Nanobody design against a DUF1330 domain-containing protein

This site on a DUF1330 domain-containing protein from unclassified Paracoccaceae presents two kinds of chemistry side by side. An alanine-rich helical surface offers small nonpolar groups, while the glutamine and arginine side chains around it offer hydrogen bonds and positive charge. A binder has to cover the nonpolar surface while compensating any polar groups it takes out of water.

Target sequence: MSKVVCIVTYKEITDQAKLAAYAAMAPATVEKYGGQFLARGYPVALRESGQQERTVVGIWESIDVALQWYESPEYKECLEVLGDGALHDIKFLDHI

Starting nanobody sequence: QVQLVESGGGLVQAGDSLRLSCAASGRTVNFWLMGWFRQAPGKERERVASILVPGDKTDYADSVKGRFTISRDNAKRTLYLQMNTLKPEDTAVYYCAAWDDYDNIYWGQGTQVTVSS

Folding the sequences together gives this model.
Amino acid sequence: MSKVVCIVTYKEITDQAKLAAYAAMAPATVEKYGGQFLARGYPVALRESGQQERTVVGIWESIDVALQWYESPEYKECLEVLGDGALHDIKFLDHI
Amino acid sequence: QVQLVESGGGLVQAGDSLRLSCAASGRTVNFWLMGWFRQAPGKERERVASILVPGDKTDYADSVKGRFTISRDNAKRTLYLQMNTLKPEDTAVYYCAAWDDYDNIYWGQGTQVTVSS
């Protein structure tokens, strides 16, 4: 199985306290389930229709491992804490 | 070795205004979120106001909406809290906080605000 890249953008931040609480918890769950961060932050440059949105890029050994993380009890707790504080856009792509 | 240092606290009368400042110094890191928190004796620390660094979108606790204004000056690496129409229940130690891209949280030492009736 190929490695998988997970790309998360943070859309429509409406509750900064919920987002901050999520951010304090979520990175540890990524590491616990074997994910590795490749990039985190706001864009350093934008082109075309690029949006100034916080973006996180991680890599996993396989889609099965990535989904094990996403569906884990630990990450589900993070999603409950986030609630409606921000809208996530999450994509998983095969690594080339 | 990022340091946040608050200033501008003090003793004032109900109805008065104060402006708090929080200067960031030391190693340059990107902050994505900054905020003011407060803690009264015997209470948990609570968020007062916060600001997303890109775009300066603000968010306020209900208890301070319309009275407090958070702002920042990127060139000076300084966060501000303008506190108008102060009430005795605003009495607390006020803390500055900032989050870097790795979600490390940096806290200032706090500045006391005391509002007498």

Residues are numbered sequentially along each chain, without an antibody numbering scheme. All structures and shifts in binding described here are computed predictions, not measurements.

At the start, the nanobody's CDR1 loop lies against the target helix, CDR2 sits around target Gln16, and CDR3 reaches from the helix to target Arg40 and Arg54. Each design is made from, and compared with, the best one so far, called the reference.

1. Tyr102Phe, in CDR3, ranks about level with the starting nanobody, which remains the reference. Both rings rest against target Arg40, and the phenylalanine version adds a hydrogen bond from its backbone to that residue. The tyrosine hydroxyl appears to contribute little.

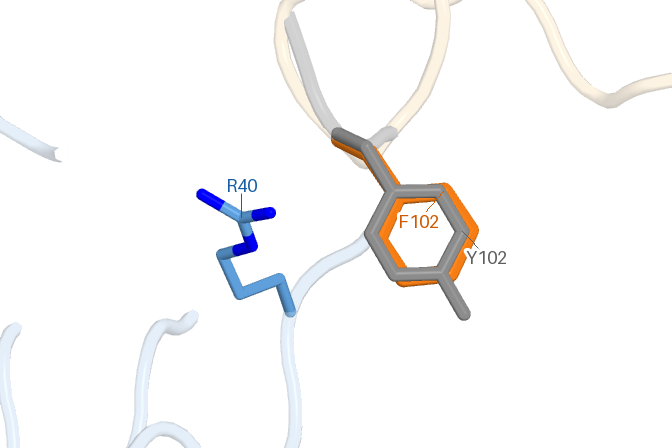
Tyr102Phe beside target Arg40, with the old side chain in gray, the new one in orange and the target in blue. Here and below, any dashes link polar atoms that lie close in one sampled model; a bond that most other predictions lack is treated as absent in the text.

2. Ile51Val, in CDR2, leaves the ranking essentially unchanged and is not kept. Either residue hydrogen-bonds to target Gln16 through its backbone, which may be why a shorter side chain is tolerated. Elsewhere, binder Ile105 gains contact with target Ala24, while binder Trp32 loses contact with target Ala23.

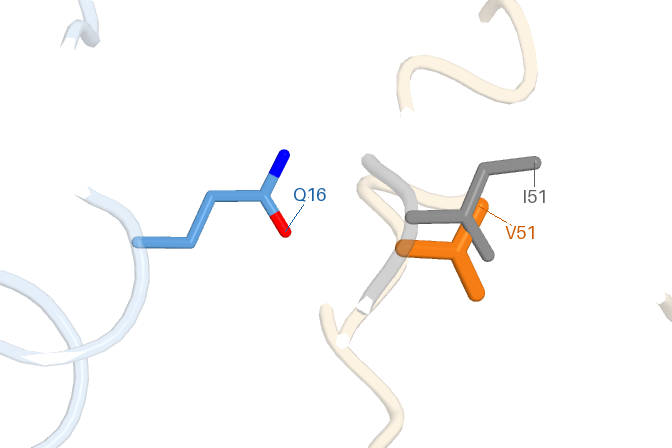
Ile51Val shown with target Gln16.

3. Leu52His, in CDR2, ranks far lower. The leucine fits against target Ile13 and Gln16, whereas the histidine design cannot be placed reliably on the target. A polar, rigid ring may be a poor substitute for an aliphatic group here, though there are no dependable new contacts to confirm this.

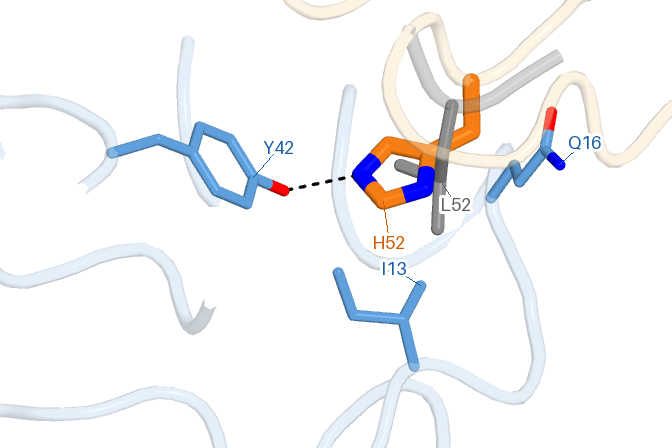
Leu52His among target Ile13, Gln16 and Tyr42.

4. With Asp101Trp and Tyr102Pro together in CDR3, the nanobody is predicted to bind much more weakly. In the reference, both positions touch target Arg40, and Asp101 holds target Arg54 through a salt bridge and a backbone hydrogen bond. The new design yields no trustworthy bound arrangement. Tryptophan removes the charge and proline restricts the backbone, so either or both could be responsible.

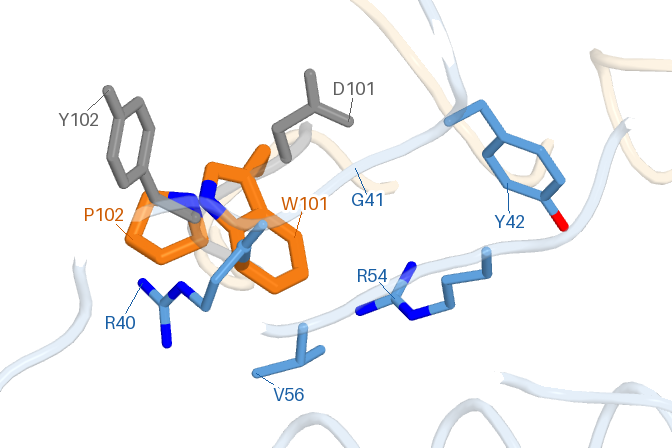
Asp101Trp and Tyr102Pro with target Arg40, Gly41, Tyr42 and Arg54.

5. Leu52Phe ranks far below the reference. As with histidine, the model no longer settles on a complex, so nothing can be seen to replace the leucine's packing against target Ile13 and Gln16. Because a nonpolar ring fares as poorly as a polar one, size or shape is a likelier cause than polarity alone.

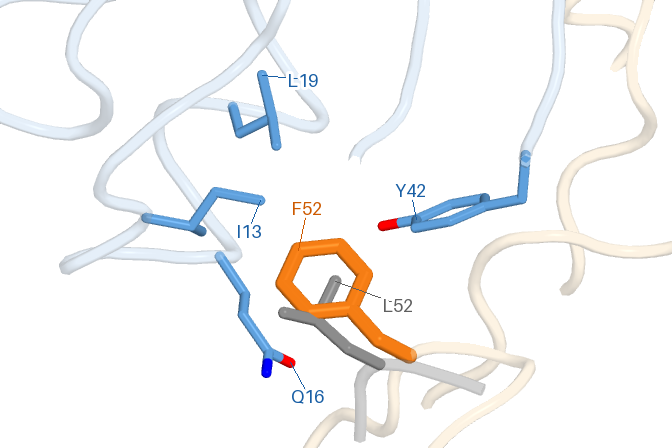
Leu52Phe among target Ile13, Gln16, Leu19 and Tyr42.

6. Trp99Leu, in CDR3, is predicted to bind more tightly and becomes the reference. Both side chains lie against target Ala20, and binder Trp32 loses its contact with target Ala23, so the contacts alone do not explain the gain. The smaller leucine may sit more comfortably against the helix than the broad indole.

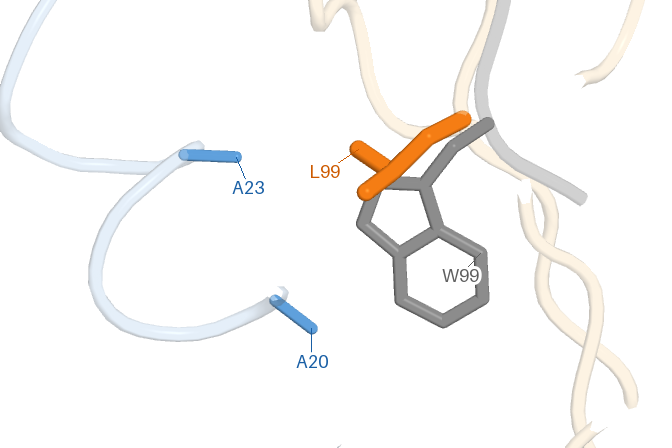
Trp99Leu beside target Ala20 and Ala23.

7. Asp103Trp, in CDR3, ranks much lower. The aspartate touches target Ala23 and Pro27 and forms a salt bridge with target Arg54. Tryptophan touches all of these and also reaches target Tyr22, but it cannot pair with the arginine's charge. Extra packing apparently does not repay the lost salt bridge.

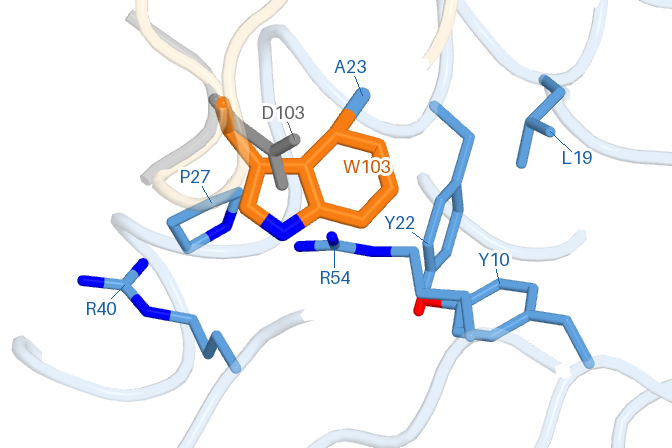
Asp103Trp with target residues including Tyr22, Ala23, Pro27 and Arg54.

8. Combining Leu52Phe and Asp59Phe in CDR2 gives a design predicted to bind far more weakly. In the reference, Leu52 meets target Ile13 and Gln16, while Asp59 touches that glutamine and hydrogen-bonds to its backbone. No reliable complex emerges for the pair. Leu52Phe is already very damaging alone, so this says little about Asp59Phe.

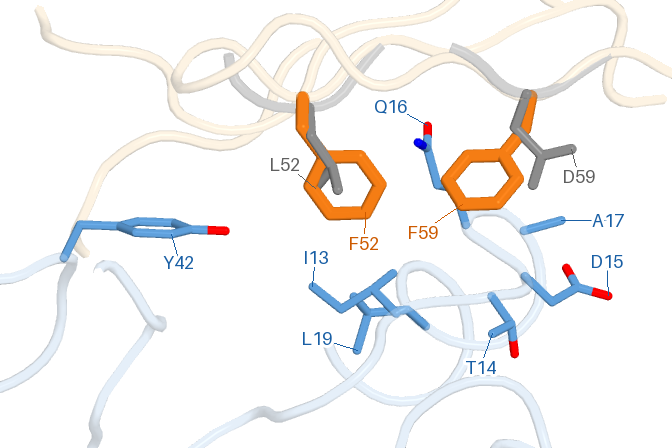
Leu52Phe and Asp59Phe laid onto the earlier design's pose, near target Ile13, Asp15, Gln16 and Tyr42.

9. Tyr102Glu ranks higher and joins Trp99Leu in the reference. Like the tyrosine in the preceding reference, glutamate lies against target Arg40 and hydrogen-bonds to it through the binder backbone. Neighboring binder Asp101 also gains contact with Arg40. A negative charge near the target's arginines plausibly helps where phenylalanine makes no difference, although Glu102 shows no salt bridge of its own.

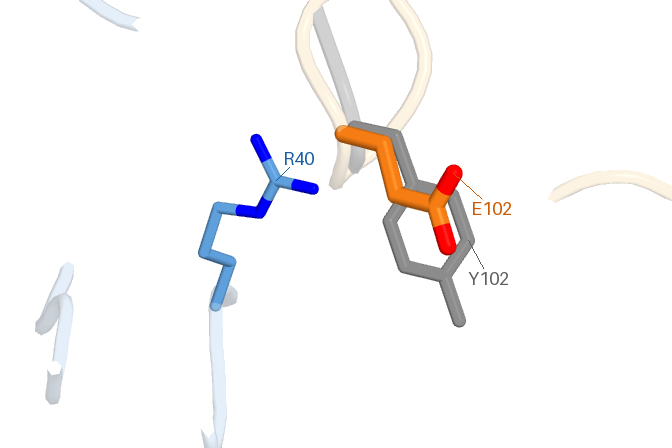
Tyr102Glu beside target Arg40.

10. Asp101Glu is predicted to bind more weakly. Glutamate keeps the contact with target Gly41 and the backbone hydrogen bond to target Arg54, but loses both the Arg54 salt bridge and the packing against target Arg40. The charge is the same, so the extra methylene probably carries the carboxylate out of position.

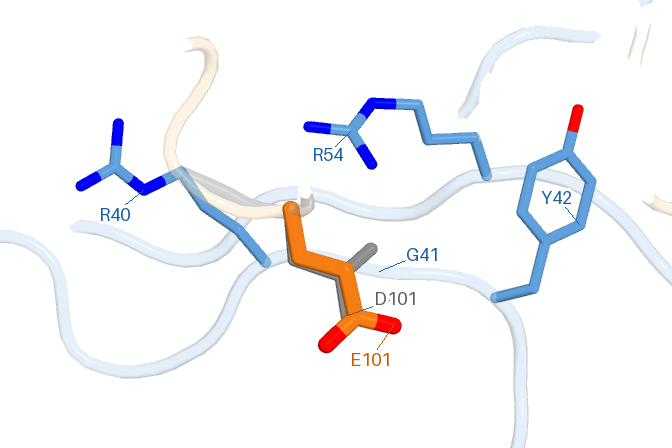
Asp101Glu with target Arg40, Gly41, Tyr42 and Arg54.

11. Leu33Met in CDR1, together with Ser50Asp in CDR2, ranks lower. Methionine keeps the leucine's contacts with target Gln16 and Ala20 and adds target Leu19. Aspartate, like serine, hydrogen-bonds to Gln16 but no longer packs against it. That glutamine also loses its hydrogen bonds with binder Ile51 and Asp59 and its contact with binder Leu52. Disruption of this network may explain the result, but neither change is isolated.

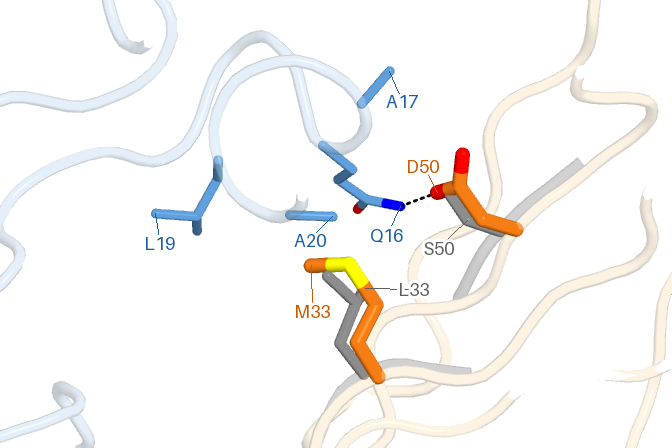
Leu33Met and Ser50Asp near target Gln16, Ala17, Leu19 and Ala20.

12. The CDR2 pair Ser50Gly and Thr58Tyr ranks below the reference. Glycine gives up the serine's hydrogen bond and nearly all contact with target Gln16, while position 58 only grazes that residue before and after. Binder Leu52 also loses contact with Gln16, and binder Asp101 with target Arg40. The missing hydroxyl is a plausible cause, though the tyrosine may contribute.

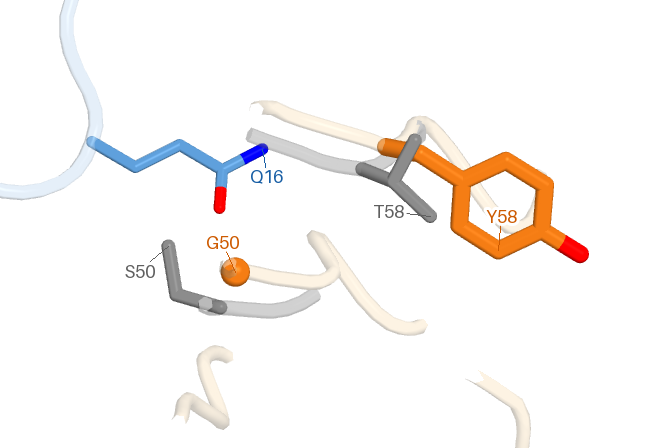
Ser50Gly and Thr58Tyr shown with target Gln16.

13. Ser50His in CDR2 and Asp103Thr in CDR3 send the design far down the ranking. Histidine still touches target Gln16 but lacks the serine's hydrogen bond. Threonine stays against target Ala23 while losing target Pro27 and the salt bridge to target Arg54. Polar interactions disappear in both loops, and their separate costs cannot be told apart.

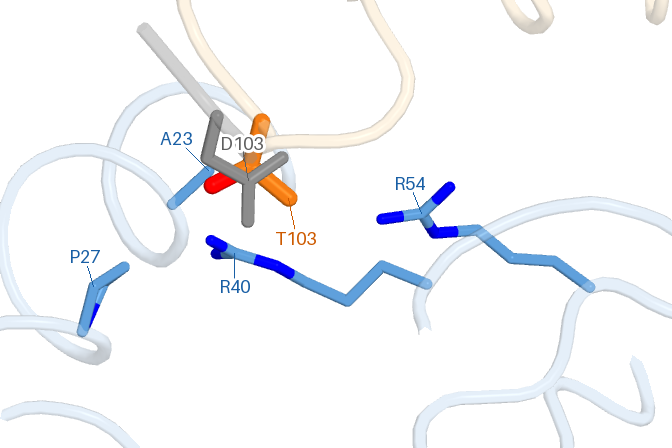
Asp103Thr with target Ala23, Pro27, Arg40 and Arg54.

14. With Leu99Asp, the nanobody is predicted to bind much more weakly. Leucine covers target Ala20, whereas aspartate makes no lasting contact with the target. Binder Asp103 gains a salt bridge to target Arg40, which does not rescue the design. A carboxylate seems ill suited to this nonpolar stretch of helix, however useful it is nearer the arginines.

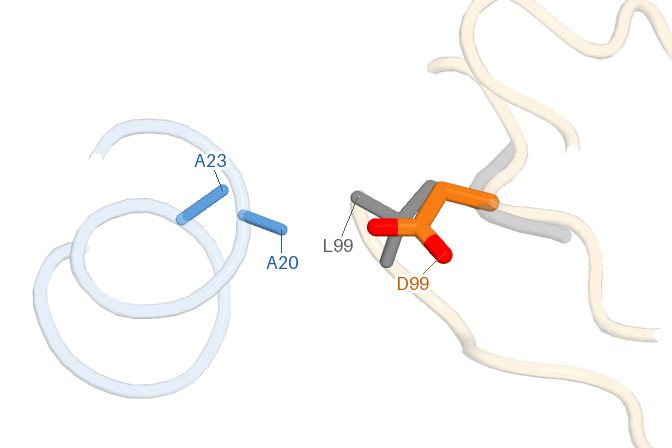
Leu99Asp beside target Ala20 and Ala23.

15. Leu33Phe in CDR1, together with Pro54Val in CDR2, ranks higher, and both enter the reference. Phenylalanine keeps the contacts with target Gln16 and Ala20, while valine keeps target Tyr42 and adds target Gln52. Binder Trp32 regains target Ala23, and binder Leu99 and Ile105 reach target Ala24. This broader packing appears to outweigh the losses: binder Ser50 no longer packs against Gln16, binder Lys57 drops its hydrogen bond to the backbone of target Ile13, and binder Asp101 leaves target Arg40. Neither change can be credited alone.

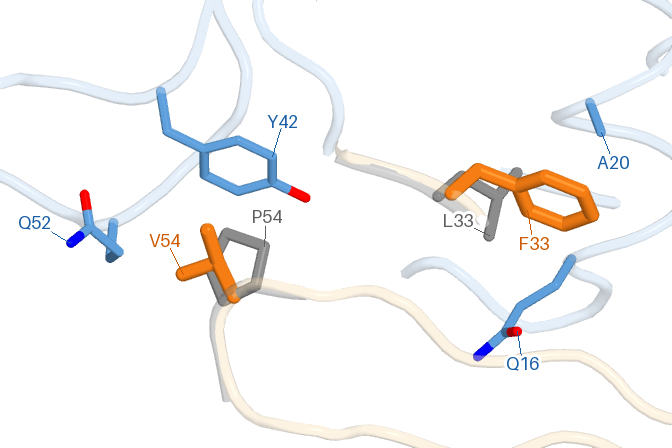
Leu33Phe and Pro54Val with target Gln16, Ala20, Tyr42 and Gln52.

16. Leu99Trp, which restores the starting residue, ranks lower. Tryptophan touches target Ala20 but, unlike leucine, not Ala24, and binder Asp103 loses contact with target Ala23. Leucine thus outranks tryptophan in two different backgrounds, supporting the idea that the indole is too bulky for a good fit.

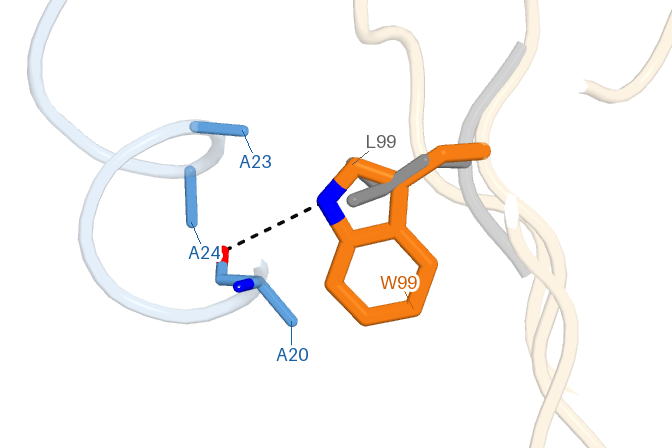
Leu99Trp beside target Ala20, Ala23 and Ala24.

17. Leu99Ile is predicted to bind about as tightly as the reference, so leucine stays. Isoleucine keeps target Ala20 and loses target Ala24 at no clear cost. Medium size and aliphatic character therefore seem to matter more than the Ala24 contact itself.

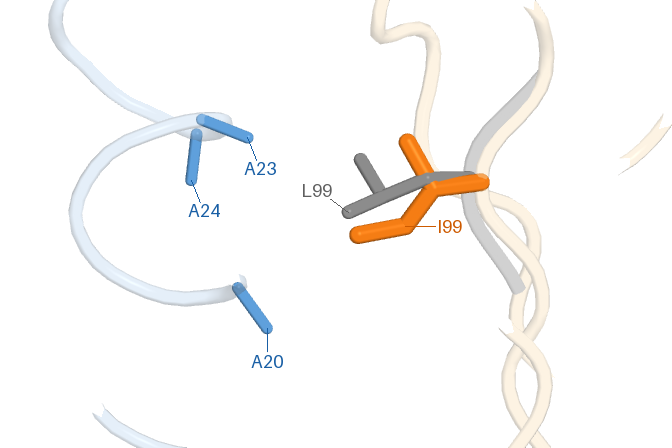
Leu99Ile beside target Ala20, Ala23 and Ala24.

18. Asp59Lys, in CDR2, ranks lower and is not kept. The change removes a close approach of like charges with target Asp15, but lysine forms no salt bridge there. It still touches target Gln16 while losing the hydrogen bond to that residue's backbone. The bond may be worth more than the relief of repulsion.

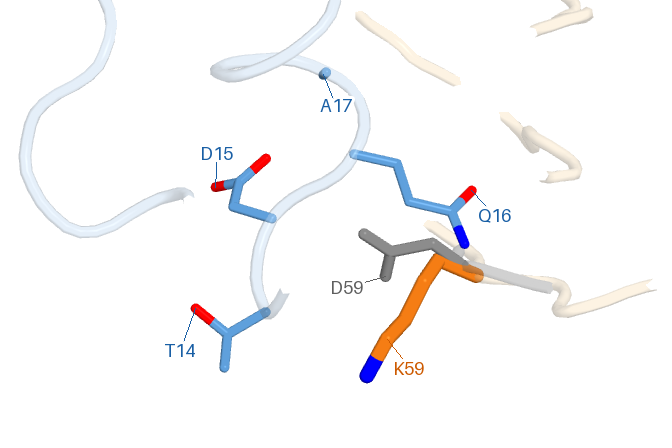
Asp59Lys near target Thr14, Asp15, Gln16 and Ala17.

The best design overall is design 15, which carries Leu33Phe, Pro54Val, Trp99Leu and Tyr102Glu. It ranks far higher than the starting nanobody, and its interface is predicted with confidence.

Final nanobody sequence: QVQLVESGGGLVQAGDSLRLSCAASGRTVNFWFMGWFRQAPGKERERVASILVVGDKTDYADSVKGRFTISRDNAKRTLYLQMNTLKPEDTAVYYCAALDDEDNIYWGQGTQVTVSS

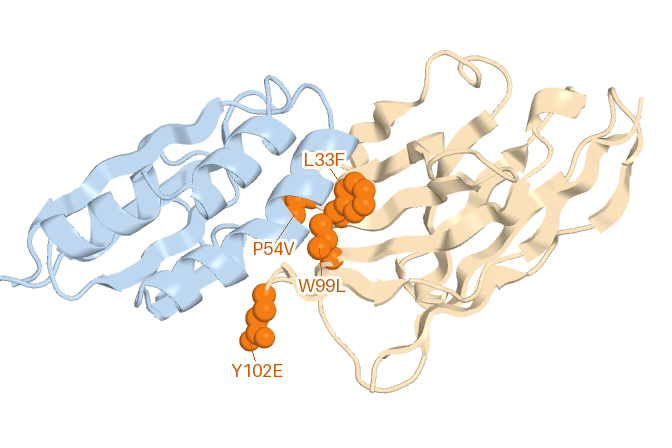
The final complex, with the target in pale blue, the binder in pale orange and the side chains that differ from the start as orange spheres.

Facing target Arg40 and Arg54, the predictions favor an acidic stretch of CDR3. Binder Asp101 and Asp103 supply the salt bridges to Arg54, and glutamate is preferred to tyrosine at 102. Placement appears to matter along with charge, since even glutamate ranks lower at 101. Every design that removes the acid at 101 or 103 falls sharply.

Along the target's alanine-rich helix, the predictions favor nonpolar side chains. Binder position 99 does best with leucine or isoleucine, less well with tryptophan and far worse with aspartate. Binder Trp32, Phe33 and Ile105 cover more of this surface, and Val54 meets target Tyr42 and Gln52 nearby, although Phe33 and Val54 are supported only as a pair.

Around target Gln16, the predictions favor preserving the binder's CDR2 network: a small hydrogen-bonding serine at 50, leucine at 52, aspartate at 59, and the backbone hydrogen bonds from 51 and 57. The evidence for serine comes only from combined changes. Aromatic rings at 52 and lysine at 59 are best avoided.